# Reshaping a nanobody's interface with a DUF982 protein

The target was a DUF982 domain-containing protein from an unclassified Mesorhizobium.

Target sequence: MNVLGHEISDQTIDAALRWFPPERSFTFNDFQLALTRCGCPREVSDRAADRILQKARKAGTHVYSGGRWKRAKVRAL

Starting nanobody, numbered sequentially: QVQLQESGGGLVQAGGSLRLSCAASGRTDYIYTVGWFRKAPGKEREFVAAIKIISGEIYYADSVKGRFAFSRDNAKNTVYLQMNSLKPEDTAVYYCVAISYNAFRLRSSDVYDYWGQGTQVTVSS

Predicted starting complex, target first:
């Protein structure tokens, strides 16, 4: 993923998403911090976090409610 | 917290068919990808197939496209791998795999958190 001229690897994105257990909700700022800790440059972390979380919402893996993000439950395999 | 149990492996002649099953139990309501990897002696673990649970999109390794078919039975929390036109090169231990997040690198073995014990498939000439 390229954000404002910075390349953010799929490995960095996957690591940040794995930071939070499935049932644990988190804030945007929590995720932005995790993303930075996993290697995303601080100066692009806000925009990168927004793009990643919006993609996750569109994919149906995450939901946003009451100022917090969490993983969506699936019905069955 | 997720258990995967494979079954259906065995010995089959080249050109034959087998159906592998993977029954999932435990906390399956956060599993977003389920798939199959295989390991042959002297080779690295190889991606075979995976399904994204929410979209239903199925991915195959080029080496098995047209021969293997992935399916699922939601009522049983079970996925299947139908293996047709089997070749000696398909001989391997087959592992059911799963992850609880939407990984970008679903073809890489290191992204999968949950692994079954494996089932042996042997294809004789």
């Amino acid at each position: 993923m390229n954000v404002l001229g910075h390349e953010i690897s799929d490995q960095t994105i996957d690591a940040a998403l794995r930071w939070f257990p499935p049932e644990r909700s988190f804030t945007f700022n929590d995720f932005q911090l995790a993303l930075t800790r996993c290697g995303c440059p601080r100066e692009v972390s806000d925009r990168a976090a927004d793009r990643i979380l919006q993609k996750a919402r569109k994919a149906g893996t995450h939901v946003y409610s009451g100022g917090r993000w969490k993983r969506a439950k699936v019905r069955a395999l | 917290q997720v258990q995967l149990q494979e079954s259906g492996g065995g010995l089959v002649q080249a050109g034959g068919s087998l159906r592998l099953s993977c029954a999932a139990s435990g906390r399956t309501d956060y599993i977003y990808t389920v798939g199959w990897f295989r390991k042959a002696p002297g080779k690295e673990r190889e991606f075979v197939a995976a399904i994204k649970i929410i979209s239903g999109e199925i991915y195959y390794a080029d080496s098995v496209k047209g021969r293997f078919a992935f399916s699922r039975d939601n009522a049983k929390n079970t996925v299947y791998l139908q293996m047709n036109s089997l070749k000696p090169e398909d001989t391997a231990v087959y592992y059911c795999v799963a992850i609880s997040y939407n990984a970008f690198r679903l073809r890489s073995s290191d992204v999968y958190d949950y692994w079954g014990q494996g089932t042996q498939v042997t294809v004789s000439s």

All structures here were computed, so every effect on binding is a prediction, not a measurement.

## CDR2 and CDR3

Round 1 tried I53→F + F104→T. The nanobody's I53, in CDR2, lay against target V74 and L77, while its F104, in CDR3, touched target D10 and I13 and hydrogen-bonded through its backbone to D14. Predicted binding was weaker, and both replacements were dropped. The complex could not be modeled reliably, leaving neither change clearly to blame.

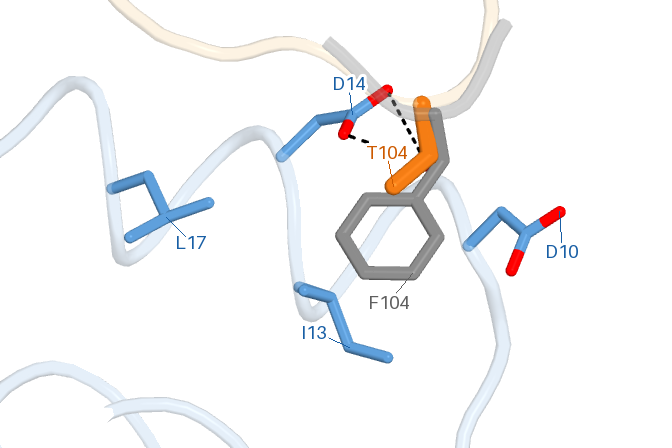
F104→T near target D10, I13, D14 and L17, with the old side chain gray, the new one orange and target residues blue. Here and below, any dashes link polar atoms that lie close in one sampled model; the discussion ignores those that don't recur across predictions.

Round 2 returned to the start with N102→F + R105→N, at CDR3 positions that touched target T61 and D10, respectively. Predicted binding was much stronger, and both were kept. F102 nestled among target L17, K55, A56, A59 and T61, while N105 only grazed D10. The nanobody's F104 left D10 and reached target M1, I52 and K55. Burying a ring in a largely nonpolar pocket probably helped, though this round could not separate the two replacements.

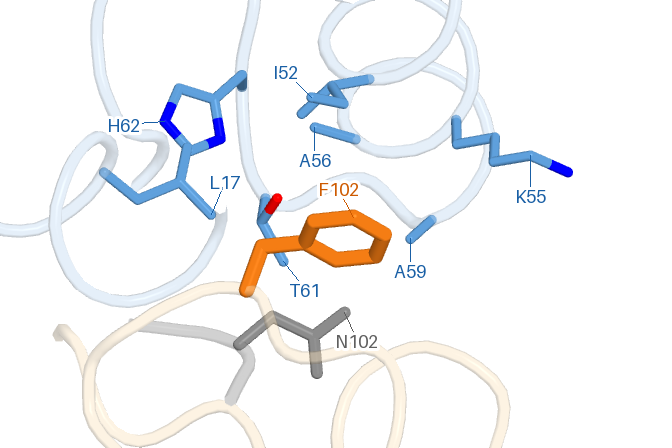
N102→F among target L17, K55, A56, A59 and T61.

## CDR1, CDR2 and the target's C-terminal stretch

In round 3, Y30→F + I53→M changed a CDR1 ring resting on target P22, R71, A72 and K73, along with a CDR2 contact to L77. Predicted binding was essentially unchanged, so neither was adopted. F30 kept the same partners, suggesting that the hydroxyl mattered little. M53 only brushed target V74 and L77, and the nanobody's A24, I31 and V34 lost touch with L77.

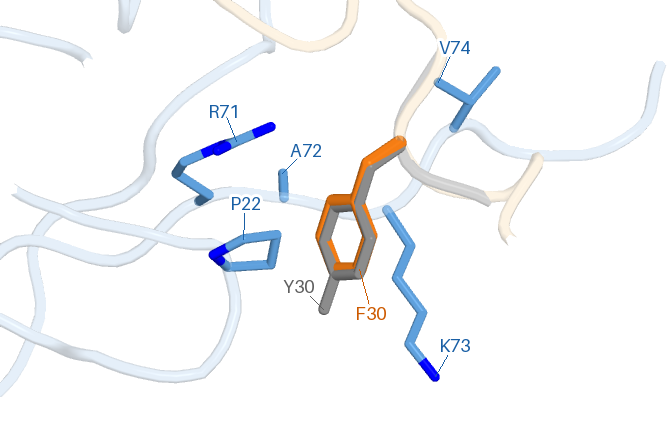
Y30→F beside target P22, R71, A72 and K73.

Round 4 made a single replacement at that L77 contact, I53→L. The variant underperformed badly in silico. Leucine still touched target L77, which gained the nanobody's V79 as a neighbor and lost side-chain packing with its R72. Different branching may have disturbed the fit, but these small shifts hardly explain so large a loss.

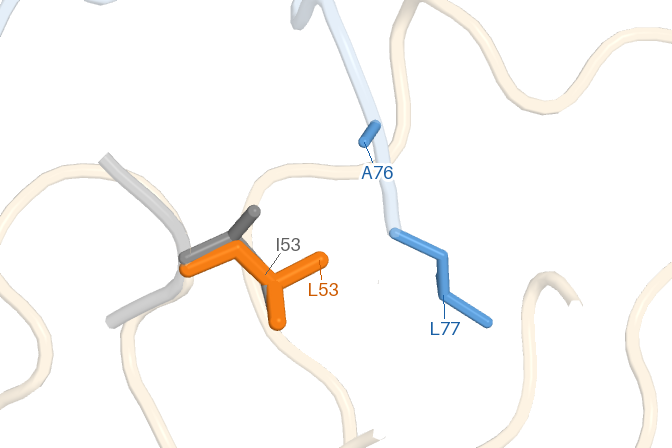
I53→L next to target A76 and L77.

Round 5 brought Y32→I. This CDR1 tyrosine hydrogen-bonded to the backbone of target T61 and A72 and leaned on T61 and V74. Predicted binding fell sharply. Isoleucine retained only the packing with T61, probably because it had neither the reach nor the hydroxyl to bridge the two target segments.

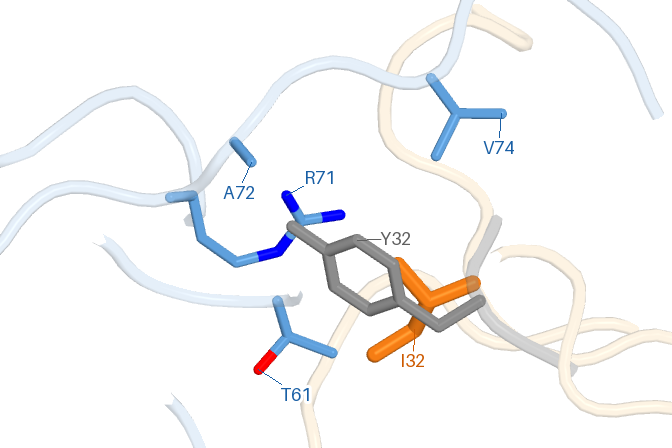
Y32→I among target T61, R71, A72 and V74.

## CDR3 and the target's helices

Round 6 tested F104→L, where the ring touched target M1, I13, I52 and K55. Predicted binding improved, making this the best design so far. Leucine contacted only I13, so the gain did not come from more extensive contact. A smaller hydrophobic side chain may simply have fitted more comfortably beside the helices.

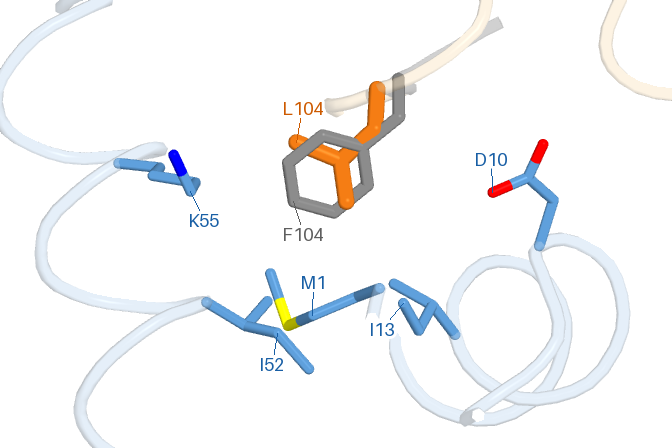
F104→L near target M1, I13, I52 and K55.

Round 7 paired F102→Y + N105→R. F102 occupied the pocket around target L17 and A56, and N105 skimmed target D10. The result was expected to be a weaker binder. Y102 kept the same partners, while R105 touched target D10 and Q11 and formed a salt bridge with D14. Burying a hydroxyl or immobilizing a flexible arginine might have cost more than the bridge returned, but neither was tested alone.

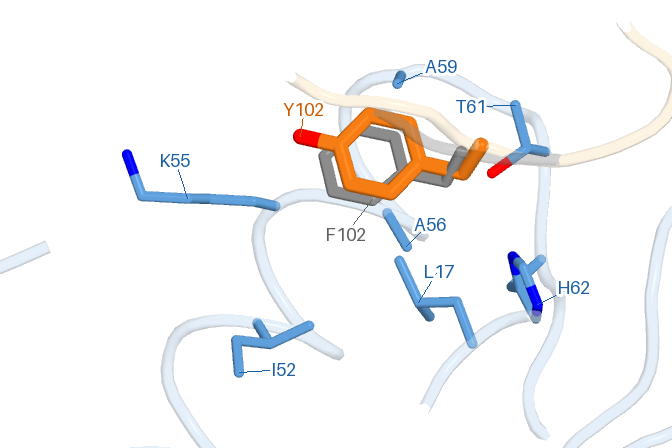
F102→Y among target L17, K55, A56, A59 and T61.

Y101→L, in round 8, replaced a CDR3 ring lying against target L17, R18 and R71. Predicted binding was greatly reduced. Leucine touched D14, L17 and R18 but no longer reached R71. Aromatic rings pair well with arginine's flat, charged end, an interaction that was probably missed here.

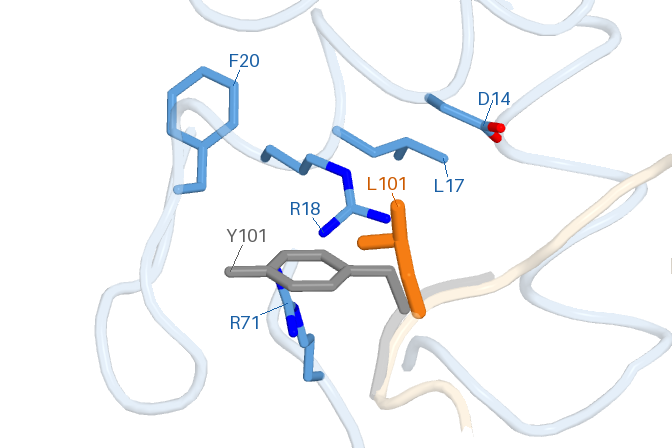
Y101→L near target D14, L17, R18 and R71.

## Across the three loops

Round 9 made the replacement Y30→E, at the ring covering target P22, R71, A72 and K73. This was expected to be a far weaker binder. Glutamate touched only P22 and formed no salt bridge with the nearby basic residues. The nanobody's framework R72 also lost its hydrogen bonds to the backbone of target A76 and L77. As in round 3, the ring's broad surface seemed to be what counted.

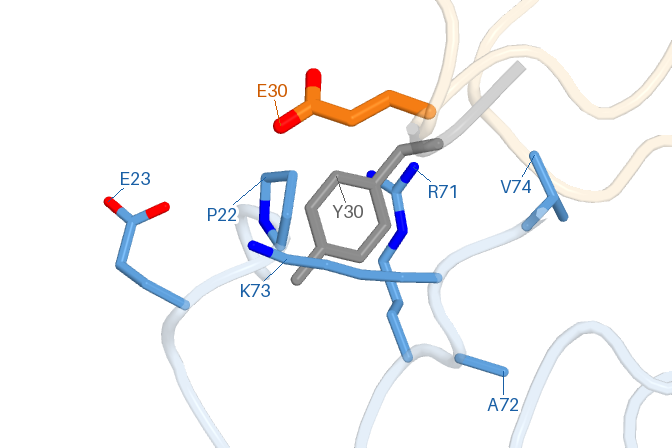
Y30→E near target P22, R71, A72 and K73.

In round 10, N105→G removed a side chain that made only glancing contact with target D10. Predicted binding was weaker. Glycine had no lasting contact with the target, and its flexibility may have loosened CDR3.

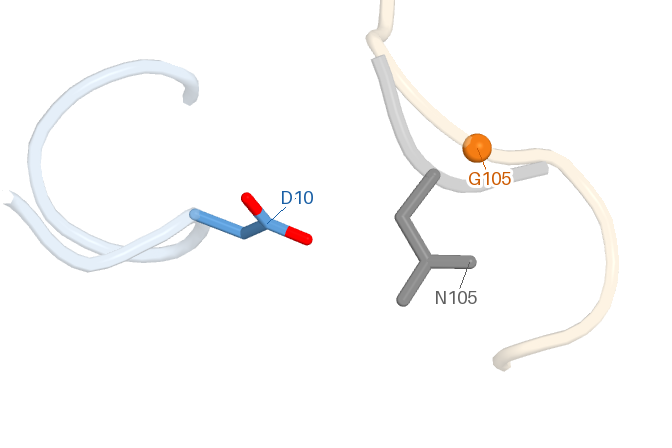
N105→G beside target D10.

Round 11 combined I53→W + S100→W. I53 touched target L77, and S100, in CDR3, hydrogen-bonded through its backbone to target R71. The pair underperformed in silico. W53 reached both V74 and L77, and W100 kept the backbone bond, but the nanobody's Y32 lost its hydrogen bonds to target T61 and A72. One or both bulky rings may have nudged that tyrosine out of place.

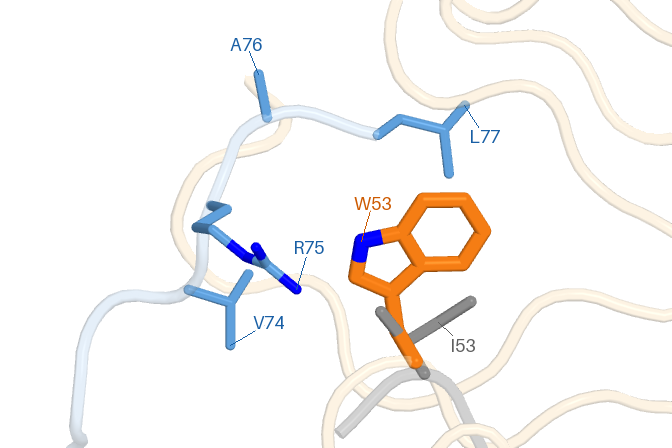
I53→W beside target V74, A76 and L77.

Round 12 tried S100→G, at the same backbone link to target R71. Predicted binding was reduced. The bond survived, and the only contact lost was between the nanobody's I54 and target T61. Serine may have helped hold the loop's shape, though the contacts left the cause unclear.

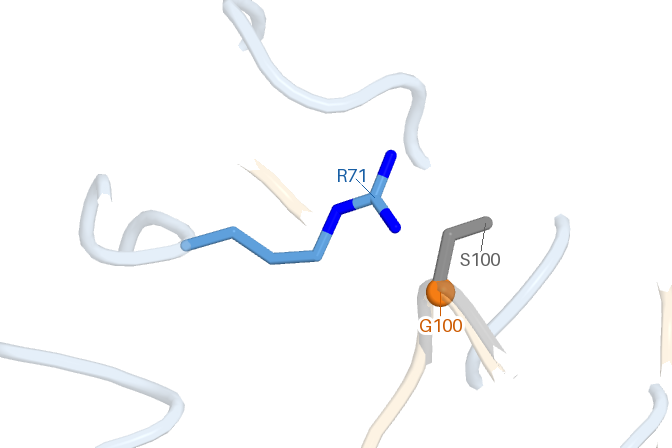
S100→G next to target R71.

D29→E, in round 13, lengthened a CDR1 residue whose backbone hydrogen-bonded to that of target V74. Predicted binding stayed about the same, and aspartate was retained. Glutamate kept the bond and added contact with target K73. A link between backbones would plausibly tolerate such a mild side-chain change.

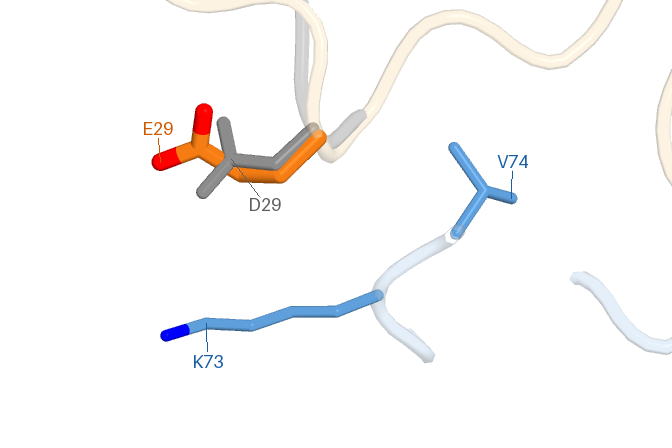
D29→E beside target K73 and V74.

Round 14 tested K52→R, at a CDR2 position with no persistent target contact. It outperformed the best design so far in silico and was carried forward. Arginine itself only brushed target A59. Elsewhere, the nanobody's S55 met A59, Y32 gained a hydrogen bond to target R71, and L104 reached target K55, while a few other contacts faded. The benefit was probably indirect, through a resettling of the loops.

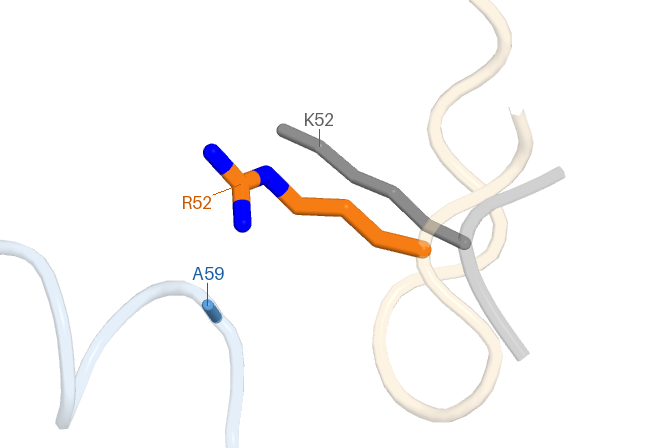
K52→R near target A59.

## CDR3 positions 104 and 101

Round 15 introduced L104→D, where leucine touched target I13 and K55. Predicted binding was much weaker. Aspartate formed a salt bridge with K55 but abandoned I13, and the nanobody's V111 lost its backbone hydrogen bond to target R18. The charge pair apparently could not repay the loss of hydrophobic contact and the cost of stripping water from a carboxylate.

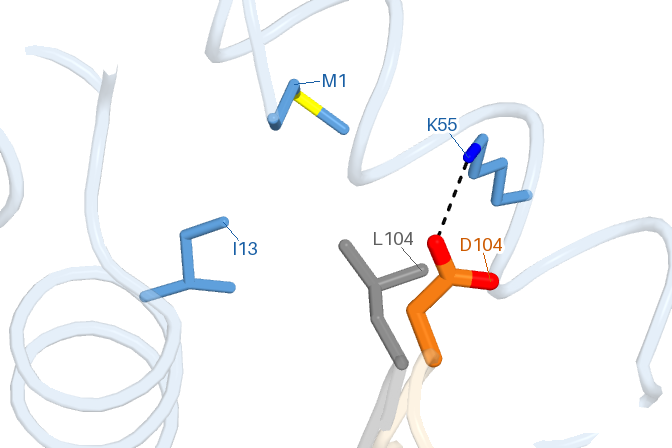
L104→D near target M1, I13 and K55.

In round 16, L104→F restored the original ring at that contact with target I13 and K55, now with R52 in the nanobody. Predicted binding dropped steeply. Phenylalanine touched target M1 and K55 but missed I13. It had reached I13 before round 6 and still trailed leucine, so shape probably mattered beyond that one contact.

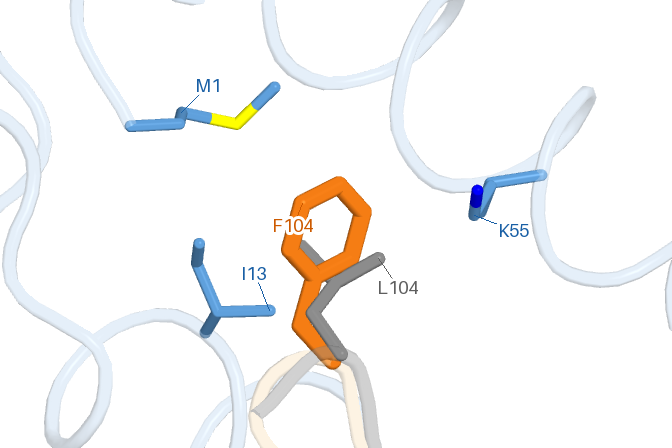
L104→F near target M1, I13 and K55.

Round 17 tried Y101→R, where the tyrosine lay against target R18 and R71. The variant was expected to be a weaker binder. Arginine formed a salt bridge with target D14 but lost R71 and brought its positive charge close to R18. The bond from the nanobody's V111 to R18 also disappeared. Repulsion and the missing ring likely outweighed the new bridge.

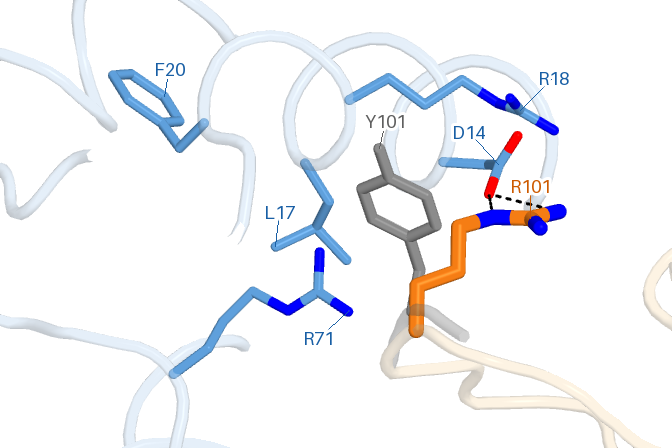
Y101→R near target D14, R18 and R71.

## The whole interface

The best design overall came from round 14 and carried K52→R + N102→F + F104→L + R105→N. Its predicted binding was much stronger than that of the start, and its interface was modeled with confidence.

Final sequence: QVQLQESGGGLVQAGGSLRLSCAASGRTDYIYTVGWFRKAPGKEREFVAAIRIISGEIYYADSVKGRFAFSRDNAKNTVYLQMNSLKPEDTAVYYCVAISYFALNLRSSDVYDYWGQGTQVTVSS

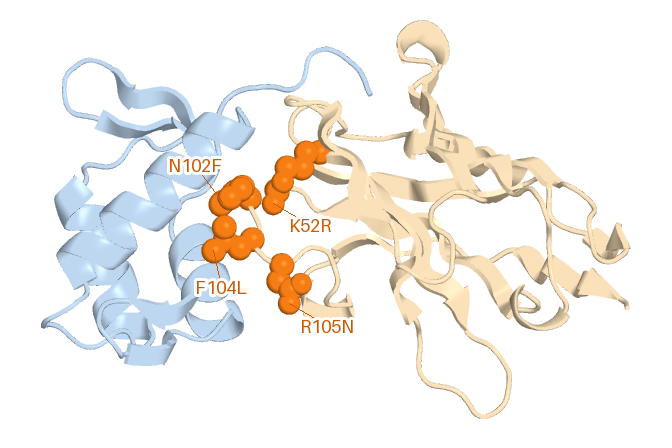
The final complex, with the target pale blue, the nanobody pale orange and the side chains that differ from the start as orange spheres.

## What this target wants

In CDR3, the predictions favor phenylalanine at 102 in the pocket around target L17 and A56, paired with asparagine at 105 beside target D10. They also favor leucine at 104 against target I13 and K55, tyrosine at 101 between target R18 and R71, and serine at 100.

In CDR1, they favor a ring at 30 over target P22 and K73, and a tyrosine at 32 to bond with the backbone of target T61 and A72. Position 29 accepted either acidic residue. In CDR2, they favor arginine at 52 and isoleucine at 53, next to the target's terminal L77, which the nanobody's framework R72, N74 and N77 held with hydrogen bonds.

The changes to avoid, by these predictions, are removing the rings at 30, 32 or 101, placing glycine at 100 or 105, and putting leucine at 53 or phenylalanine at 104. Trading packing for a salt bridge also fared poorly: at both 101 and 104 the bridge formed, yet predicted binding was weaker.